An isoleucine on a loop of the target, a RidA family protein, is the most distinctive residue of this site: in the starting design, several side chains of a nanobody gather around it. Structures and outcomes here are all computed, so each verdict reflects a modelled interface and no laboratory measurement.

Target sequence: MERNTSNCKIVRGAAHGNLPFSRYVAVGNTVYISGIVGRDPISHELERNSLGKQTRVALSVIESILGEAGASLGDVMKATIFVTDMSRYGEVNIAYRDVFGANLPARTCVEVKSLPDPEAQVEIDVIACRREG

Starting nanobody: QVQLQESGGGSVQAGGSLKLSCAASGRIFSIYAMGWFRQAPGQDREFVATILSLGVTFYADSVKGRFTISRDNAKNTGYLQMNSLKPEDTAVYYCAARPPSLGREEDAYEYWGQGTQVTVSS

Backbone model:
């Protein structure tokens, strides 16, 4: 039985400075977003006293990157959430539910020892499927 | 390409209020991060406030409780409401935006306005 390979167009967001990864990769209608922490892209500040705010910031940046790739938060199919303190899980859920509303993605949330940004308490990546064109 | 135009600057007495506007040209600004910076004579440009696409805000400590940043996505316009103004707030105020389509390098390109003067007299 002969296997066929599909012809998938690949689009890459620019690398982040000298870091060895793209901000996103789109393959066909599927968009993979790199992990994003809750740091303000303008002031470069991070709110250490509110995991909810860090979550909203991360999702706002994700929304911006999705927009560059031709997608929106409503197109998100899967979210993966990394937290450094699971006892504050409720703060993440409140912010997350407020952002996604009724269109809830499939989700994984795990506690990790640390994140690449030592001040970050949450990191989120998403996979989206573009439906508009 | 995006053009930013500030307005609403002027002179006020200490304790007064001003509202700055930042009109953006172009078609899709609802997903931009937008912010305000200021520069007094002889000083470095300093951060004042940010508003993100989902409405999350940040403020410099020097303006917390006195300034409020907002945006009207239907008008592609950001605002900075400045209350309880002090002589130390005297500066040229600049609007900035970071677009998603140019976010290939997070710090590579930001759009800036020309600035609007705010003067607060004693």
């Amino acid at each position: 039985m002969e296997r066929n390979t599909s012809n998938c167009k690949i689009v890459r967001g620019a690398a982040h400075g000298n870091l060895p990864f793209s901000r996103y990769v789109a393959v066909g209608n599927t968009v993979y977003i790199s992990g994003i922490v809750g740091r303000d892209p303008i002031s470069h500040e991070l709110e250490r006293n509110s995991l909810g705010k860090q979550t909203r910031v991360a999702l706002s940046v994700i929304e911006s990157i999705l927009g560059e790739a031709g997608a929106s938060l409503g197109d998100v199919m899967k979210a993966t959430i990394f937290v450094t303190d699971m006892s504050r899980y409720g703060e993440v859920n409140i912010a997350y539910r407020d952002v996604f509303g009724a269109n809830l993605p499939a989700r994984t949330c795990v506690e990790v020892k640390s994140l690449p940004d030592p001040e970050a308490q949450v990191e989120i990546d998403v996979i989206a499927c573009r439906r508009e064109g | 390409q995006v053009q930013l135009q500030e307005s609403g600057g002027g002179s006020v007495q200490a304790g007064g209020s001003l509202k700055l506007s930042c009109a953006a040209s172009g078609r899709i600004f609802s997903i931009y991060a937008m912010g305000w910076f200021r520069q007094a004579p002889g000083q470095d440009r300093e951060f004042v406030a940010t508003i993100l696409s989902l409405g999350v805000t940040f403020y410099a400590d020097s303006v917390k409780g006195r300034f409020t940043i907002s945006r009207d996505n239907a008008k592609n316009t950001g605002y900075l409401q400045m209350n309880s103004l002090k002589p130390e707030d005297t500066a040229v105020y600049y609007c900035a935006a970071r677009p998603p389509s140019l976010g290939r390098e997070e710090d590579a390109y930001e759009y800036w306005g020309q600035g609007t003067q705010v003067t607060v007299s004693s």

Numbering runs sequentially along each chain, without an antibody scheme. The isoleucine is the target's Ile42, and the nanobody's CDR2 lies between its loop and a helical surface. Every substitution is made in the nanobody and judged against the running best, initially the starting design.

Trial 1. What follows from changing Gly35 to Trp in CDR1 and Phe58 to Leu in CDR2?

Prediction: The pair is severely damaging, leaving no reliable pose. Gly35 only grazes the target's Ile42, while Phe58 spans its Asp40, Glu45, Lys53 and Val57. Tryptophan may crowd the interface, or leucine may cover too little of it.

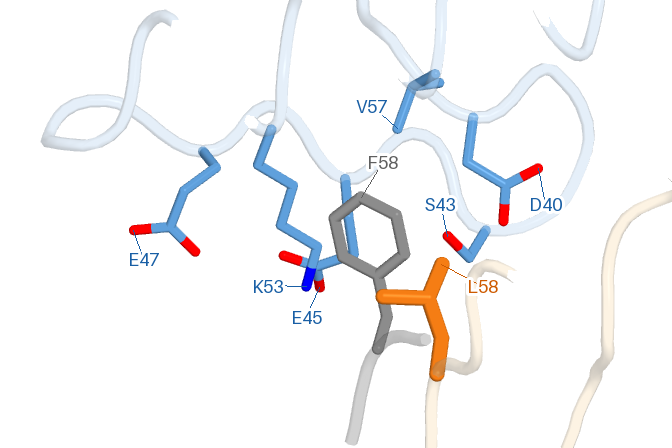
Phe58 to Leu near target Asp40, Glu45, Lys53 and Val57, with the old side chain gray, the new one orange and target residues blue. Each close-up shows one of several predicted models, with close polar atoms joined by dashes; the text follows the consensus of the predictions, so the two can differ.

Trial 2. How do Thr57 to Glu in CDR2 and Gly103 to Ser in CDR3 fare?

Prediction: Together they are very damaging, and the model cannot place the nanobody confidently. Thr57 hydrogen-bonds to the target's Lys53 through its backbone, and Gly103 has no steady partner. These contacts do not explain the loss.

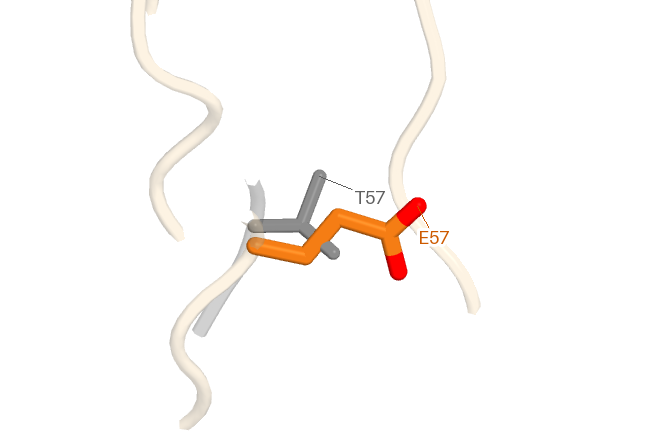
Thr57 to Glu, with no target residue close enough to draw.

Trial 3. What about Val56 to Ala in CDR2?

Prediction: This alone is severely damaging, with no dependable pose. Valine rests against the target's helical Lys53, Arg56 and Val57. Long charged side chains have nonpolar stems, and alanine is probably too short to cover them.

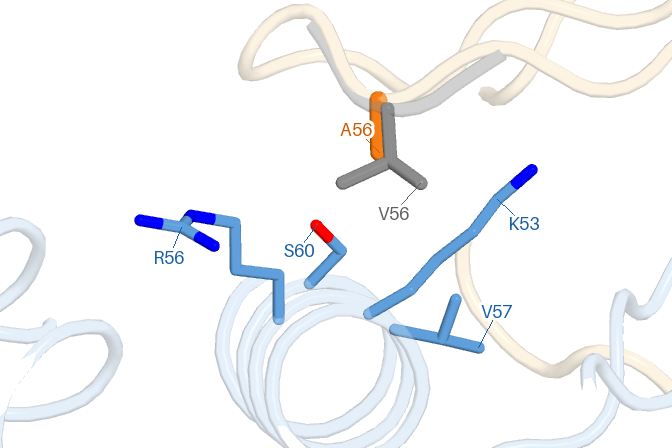
Val56 to Ala, laid onto the earlier pose, near target Lys53, Arg56 and Val57.

Trial 4. What does Ala33 to Pro do in CDR1?

Prediction: It is advantageous and enters the running best. Alanine touches the target's Ile42, whereas proline reaches Pro41 as well. Its nonpolar ring plausibly fits this hydrophobic stretch of loop, and may also stiffen CDR1.

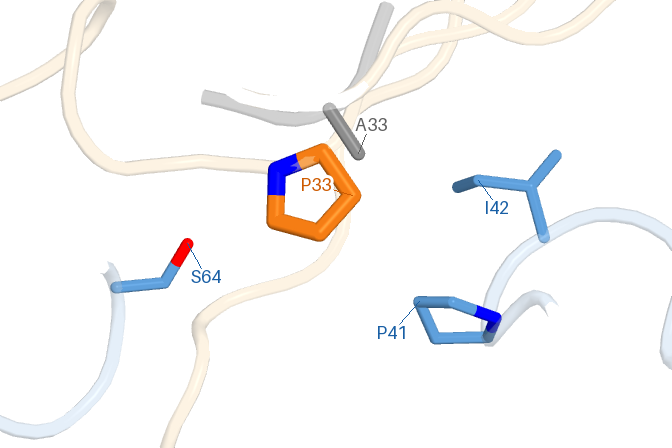
Ala33 to Pro beside target Pro41 and Ile42.

Trial 5. How does CDR3 respond to Pro99 to Val with Glu106 to Ser?

Prediction: The combination is advantageous, and both substitutions are carried forward. Neither old residue holds a steady contact in the preceding design. Valine brushes the target's Arg23 and Glu68, serine finds no partner, and the nanobody's Pro100 loses a backbone hydrogen bond to Arg23. The contacts neither explain the gain nor show which substitution supplies it.

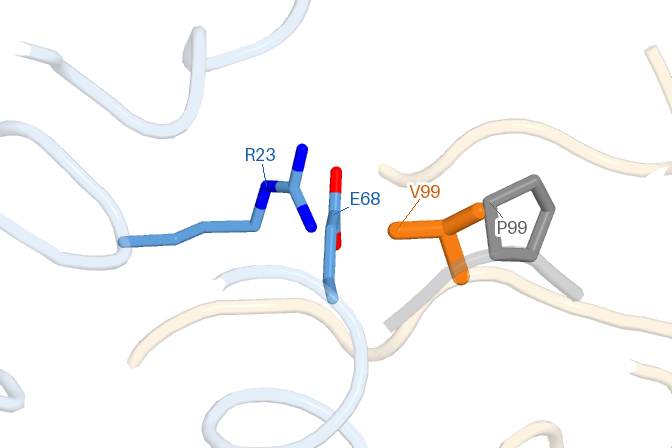
Pro99 to Val near target Arg23 and Glu68.

Trial 6. What happens with Thr50 to Lys in CDR2?

Prediction: The effect is heavily damaging, and no trustworthy pose emerges. Threonine hydrogen-bonds to the target's Asp40 and nestles against Ile42. Lysine could in principle pair with the aspartate, but it seems too long for this space.

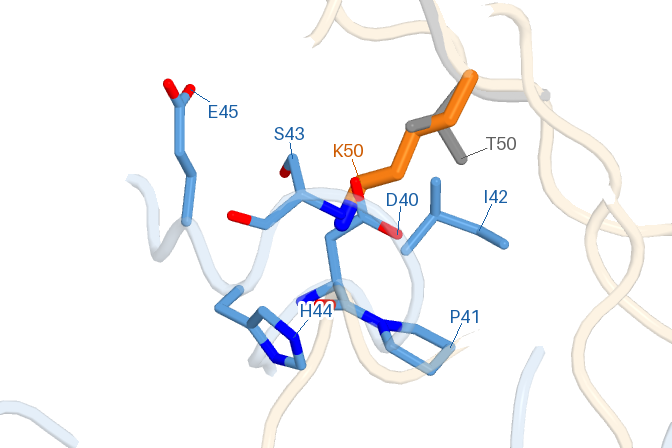
Thr50 to Lys, laid onto the earlier pose, near target Asp40 and Ile42.

Trial 7. What comes of Met34 to Trp in CDR1 with Asp107 to Thr in CDR3?

Prediction: This pair is damaging. Tryptophan, like methionine, only skims the target's Ile42. Aspartate lies against the target's His16, while threonine makes glancing contact with His16 and Gly17. That looser fit may matter, as may the added bulk in CDR1.

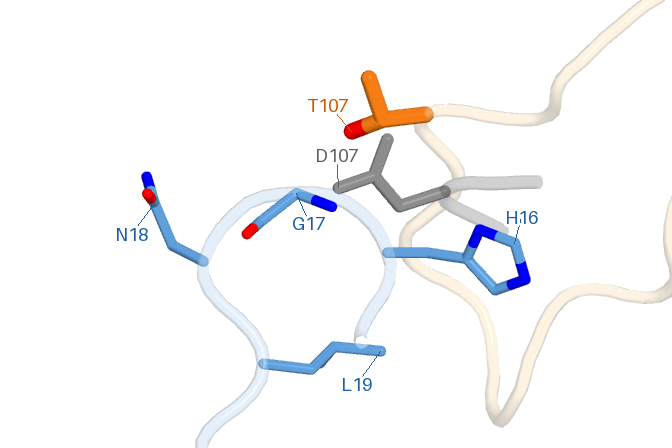
Asp107 to Thr near target His16 and Gly17.

Trial 8. How do Leu52 to Gly in CDR2 and Asp107 to Phe in CDR3 compare with the running best?

Prediction: They are severely damaging, and the pose becomes uncertain. Glycine removes the side chain that meets the target's Ser60, while phenylalanine replaces the acid beside His16 with a large ring. Either could be responsible.

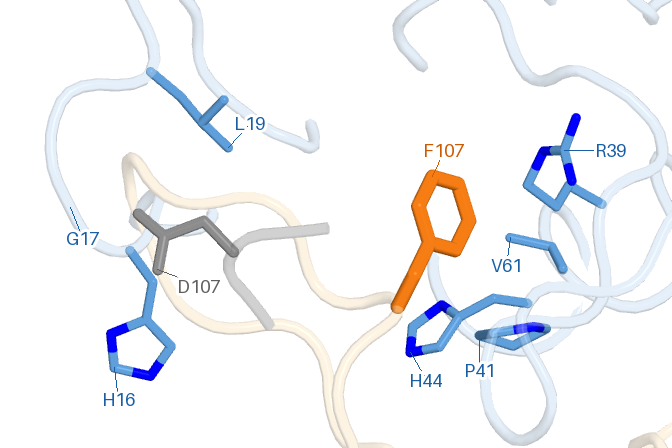
Asp107 to Phe, laid onto the earlier pose, near target His16, Gly17 and Leu19.

Trial 9. What is the effect of Thr50 to His in CDR2?

Prediction: It is strongly damaging. Histidine keeps both the hydrogen bond to the target's Asp40 and the contact with Ile42, and the nanobody's Tyr109 now reaches Ile42 too. However, its Pro33 loses Pro41 and its framework Phe37 loses Ile42. The larger ring appears to disturb the surrounding fit.

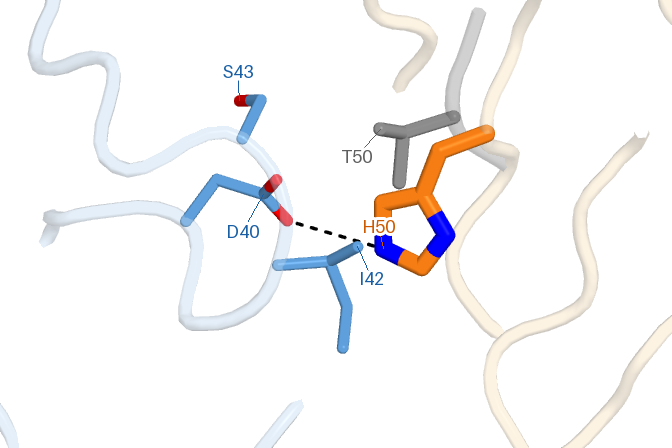
Thr50 to His near target Asp40, Ile42 and Ser43.

Trial 10. What if Leu54 goes to Trp in CDR2 and Asp107 to Thr in CDR3?

Prediction: The result is very damaging, without a credible pose. Leu54 sits among the target's Leu59, Ser60, Leu73 and Val99, a mostly hydrophobic patch that tryptophan may overfill. Thr107 did not abolish the pose in trial 7, which casts suspicion on Trp54 without isolating it.

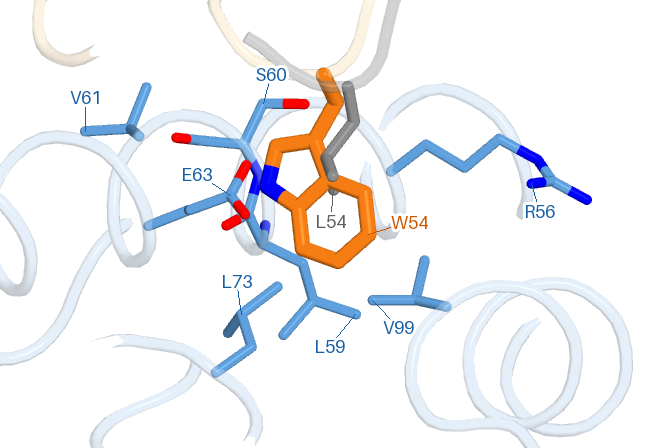
Leu54 to Trp, laid onto the earlier pose, near target Leu59, Ser60, Leu73 and Val99.

Trial 11. How does CDR2 take Thr50 to Leu with Phe58 to Trp?

Prediction: These are severely damaging, and no binding mode is settled. Both old residues touch the target's Asp40. Leucine cannot make threonine's hydrogen bond, and enlarging both side chains may crowd that loop, though their separate effects are unknown.

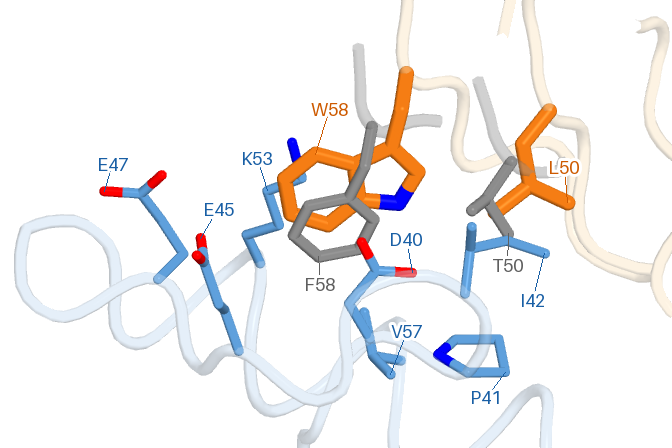
Thr50 to Leu and Phe58 to Trp near target Asp40, Ile42, Glu45 and Lys53.

Trial 12. What does Ala96 to Ile do at the base of CDR3?

Prediction: The substitution is advantageous and joins the running best. Alanine scarcely reaches the target's Ile42, but isoleucine sits firmly against it. The longer branched side chain probably fills spare room and buries more nonpolar surface.

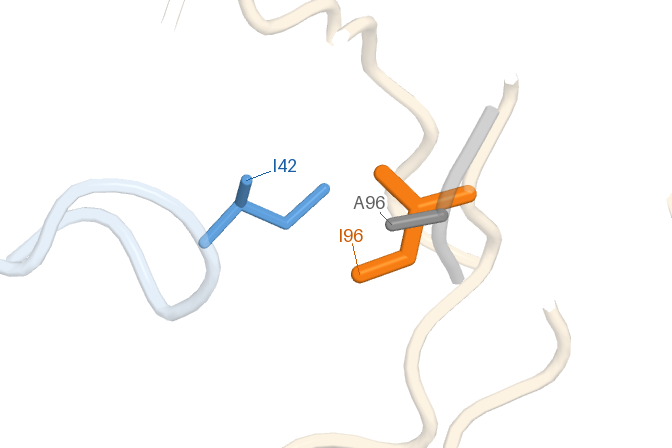
Ala96 to Ile beside target Ile42.

Trial 13. What about Leu102 to Met in CDR3?

Prediction: It is tolerated, with no clear gain, so leucine stays. Both side chains lie against the target's Phe21, Arg23 and Ser34, suggesting that similar hydrophobic residues serve equally. The nanobody's Arg104 also moves away from the target's like-charged Arg39, to no evident benefit.

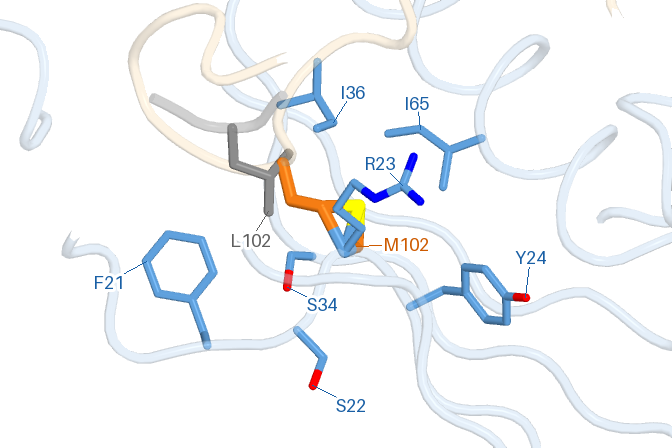
Leu102 to Met near target Phe21, Arg23 and Ser34.

Trial 14. How does the nanobody's Val99 to Arg fare in CDR3?

Prediction: Arginine is tolerated but not adopted. Where valine lightly touches the target's Arg23 and Glu68, arginine forms a salt bridge with Glu68 while bringing positive charge close to Arg23. Attraction and repulsion may cancel.

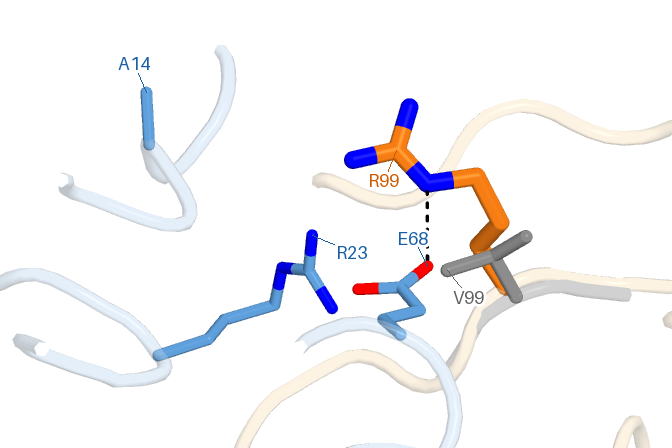
Val99 to Arg near target Arg23 and Glu68.

Trial 15. What follows from Leu52 to Tyr in CDR2?

Prediction: Tyrosine is strongly damaging. Leucine touches the target's Pro41, Val57 and Ser60; tyrosine gives up Val57 and hydrogen-bonds to Asp40. The nanobody's Arg98 gains contact with Pro41, but its Pro33 loses that residue, Ser53 loses a hydrogen bond to the Ser60 backbone, and Leu54 loses Leu59. The new bond apparently cannot repay the disturbed neighbours.

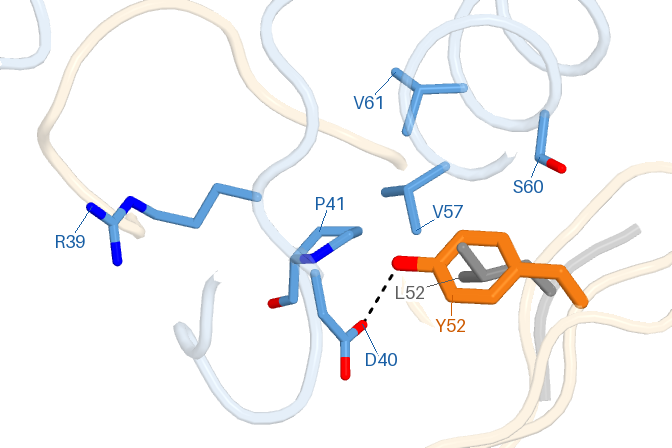
Leu52 to Tyr near target Asp40, Pro41, Val57 and Ser60.

Trial 16. What do Thr50 to Tyr and Thr57 to Trp do in CDR2?

Prediction: Jointly they are severely damaging, and the complex cannot be modelled with confidence. Large rings replace the threonines that hydrogen-bond to the target's Asp40 and, through the backbone, Lys53. Crowding at position 50 would fit earlier trials, but Trp57 may contribute.

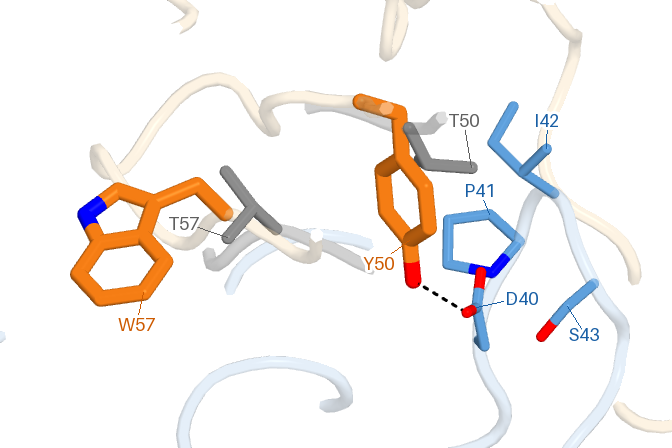
Thr50 to Tyr and Thr57 to Trp, with target Asp40, Pro41, Ile42 and Ser43.

Trial 17. What comes of Ala108 to His in CDR3?

Prediction: The change is tolerated, and the running best keeps alanine. Alanine touches the target's His16, whereas histidine has no lasting partner, so this contact seems to count for little.

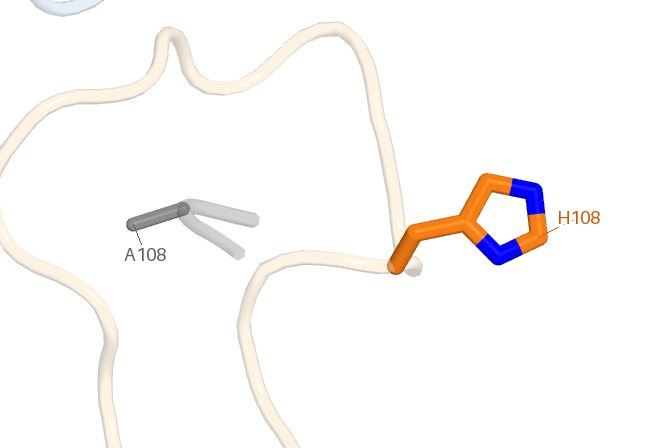
Ala108 to His, the old binder laid onto the new pose, with no target residue close enough to draw.

Trial 18. How do Met34 to Tyr in CDR1 and Thr50 to Tyr in CDR2 fare?

Prediction: The pair is heavily damaging. Tyr34 loses methionine's faint contact with the target's Ile42, while Tyr50 still meets Ile42 and hydrogen-bonds to Asp40. Around them, the nanobody's Pro33, Phe47 and Phe58 lose the target's Ile42, Ser43 and Glu45 respectively. This resembles the disturbance with His50, though neither substitution is isolated.

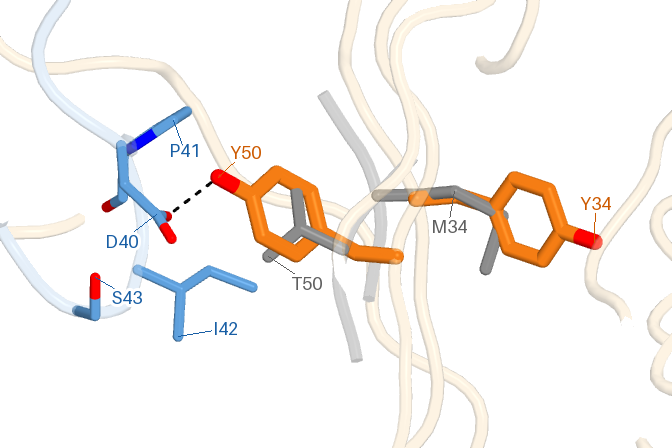
Met34 to Tyr and Thr50 to Tyr, with target Asp40, Ile42 and Ser43.

The overall best design comes from trial 12 and carries Ala33 to Pro, Ala96 to Ile, Pro99 to Val and Glu106 to Ser. It is predicted to be far better than the start, with a confidently modelled interface.

Final nanobody: QVQLQESGGGSVQAGGSLKLSCAASGRIFSIYPMGWFRQAPGQDREFVATILSLGVTFYADSVKGRFTISRDNAKNTGYLQMNSLKPEDTAVYYCIARVPSLGRESDAYEYWGQGTQVTVSS

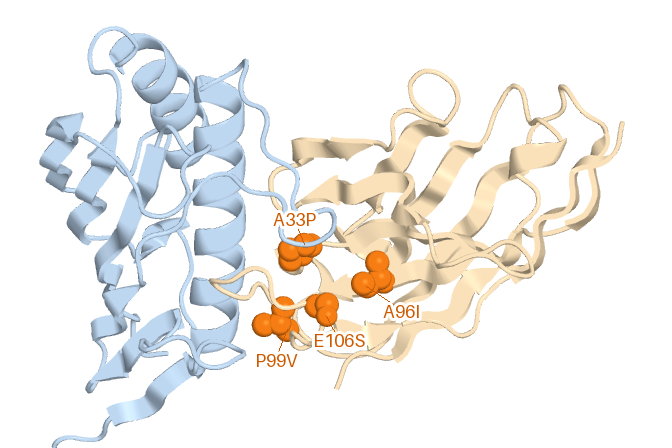
The whole final complex, with the target pale blue, the nanobody pale orange and side chains that differ from the start as orange spheres.

The predictions favor a close nonpolar fit around the target's Pro41 and Ile42, supplied by the nanobody's Pro33 and Ile96 alongside framework Phe37 and Phe47. Position 50 does best with a small hydrogen-bonding side chain, threonine, facing Asp40. Against the target's helices, the favored CDR2 keeps medium aliphatic residues at Leu52, Leu54 and Val56, with aromatic Phe58 bridging helix and loop, although the evidence for Leu54 and Phe58 comes only from paired substitutions. CDR3 is more permissive at positions 99, 102 and 108, with leucine or methionine suiting the patch at the target's Phe21. The predictions argue against shrinking Val56, enlarging Thr50 or Leu52, and accepting a polar bond at the cost of the packing around it.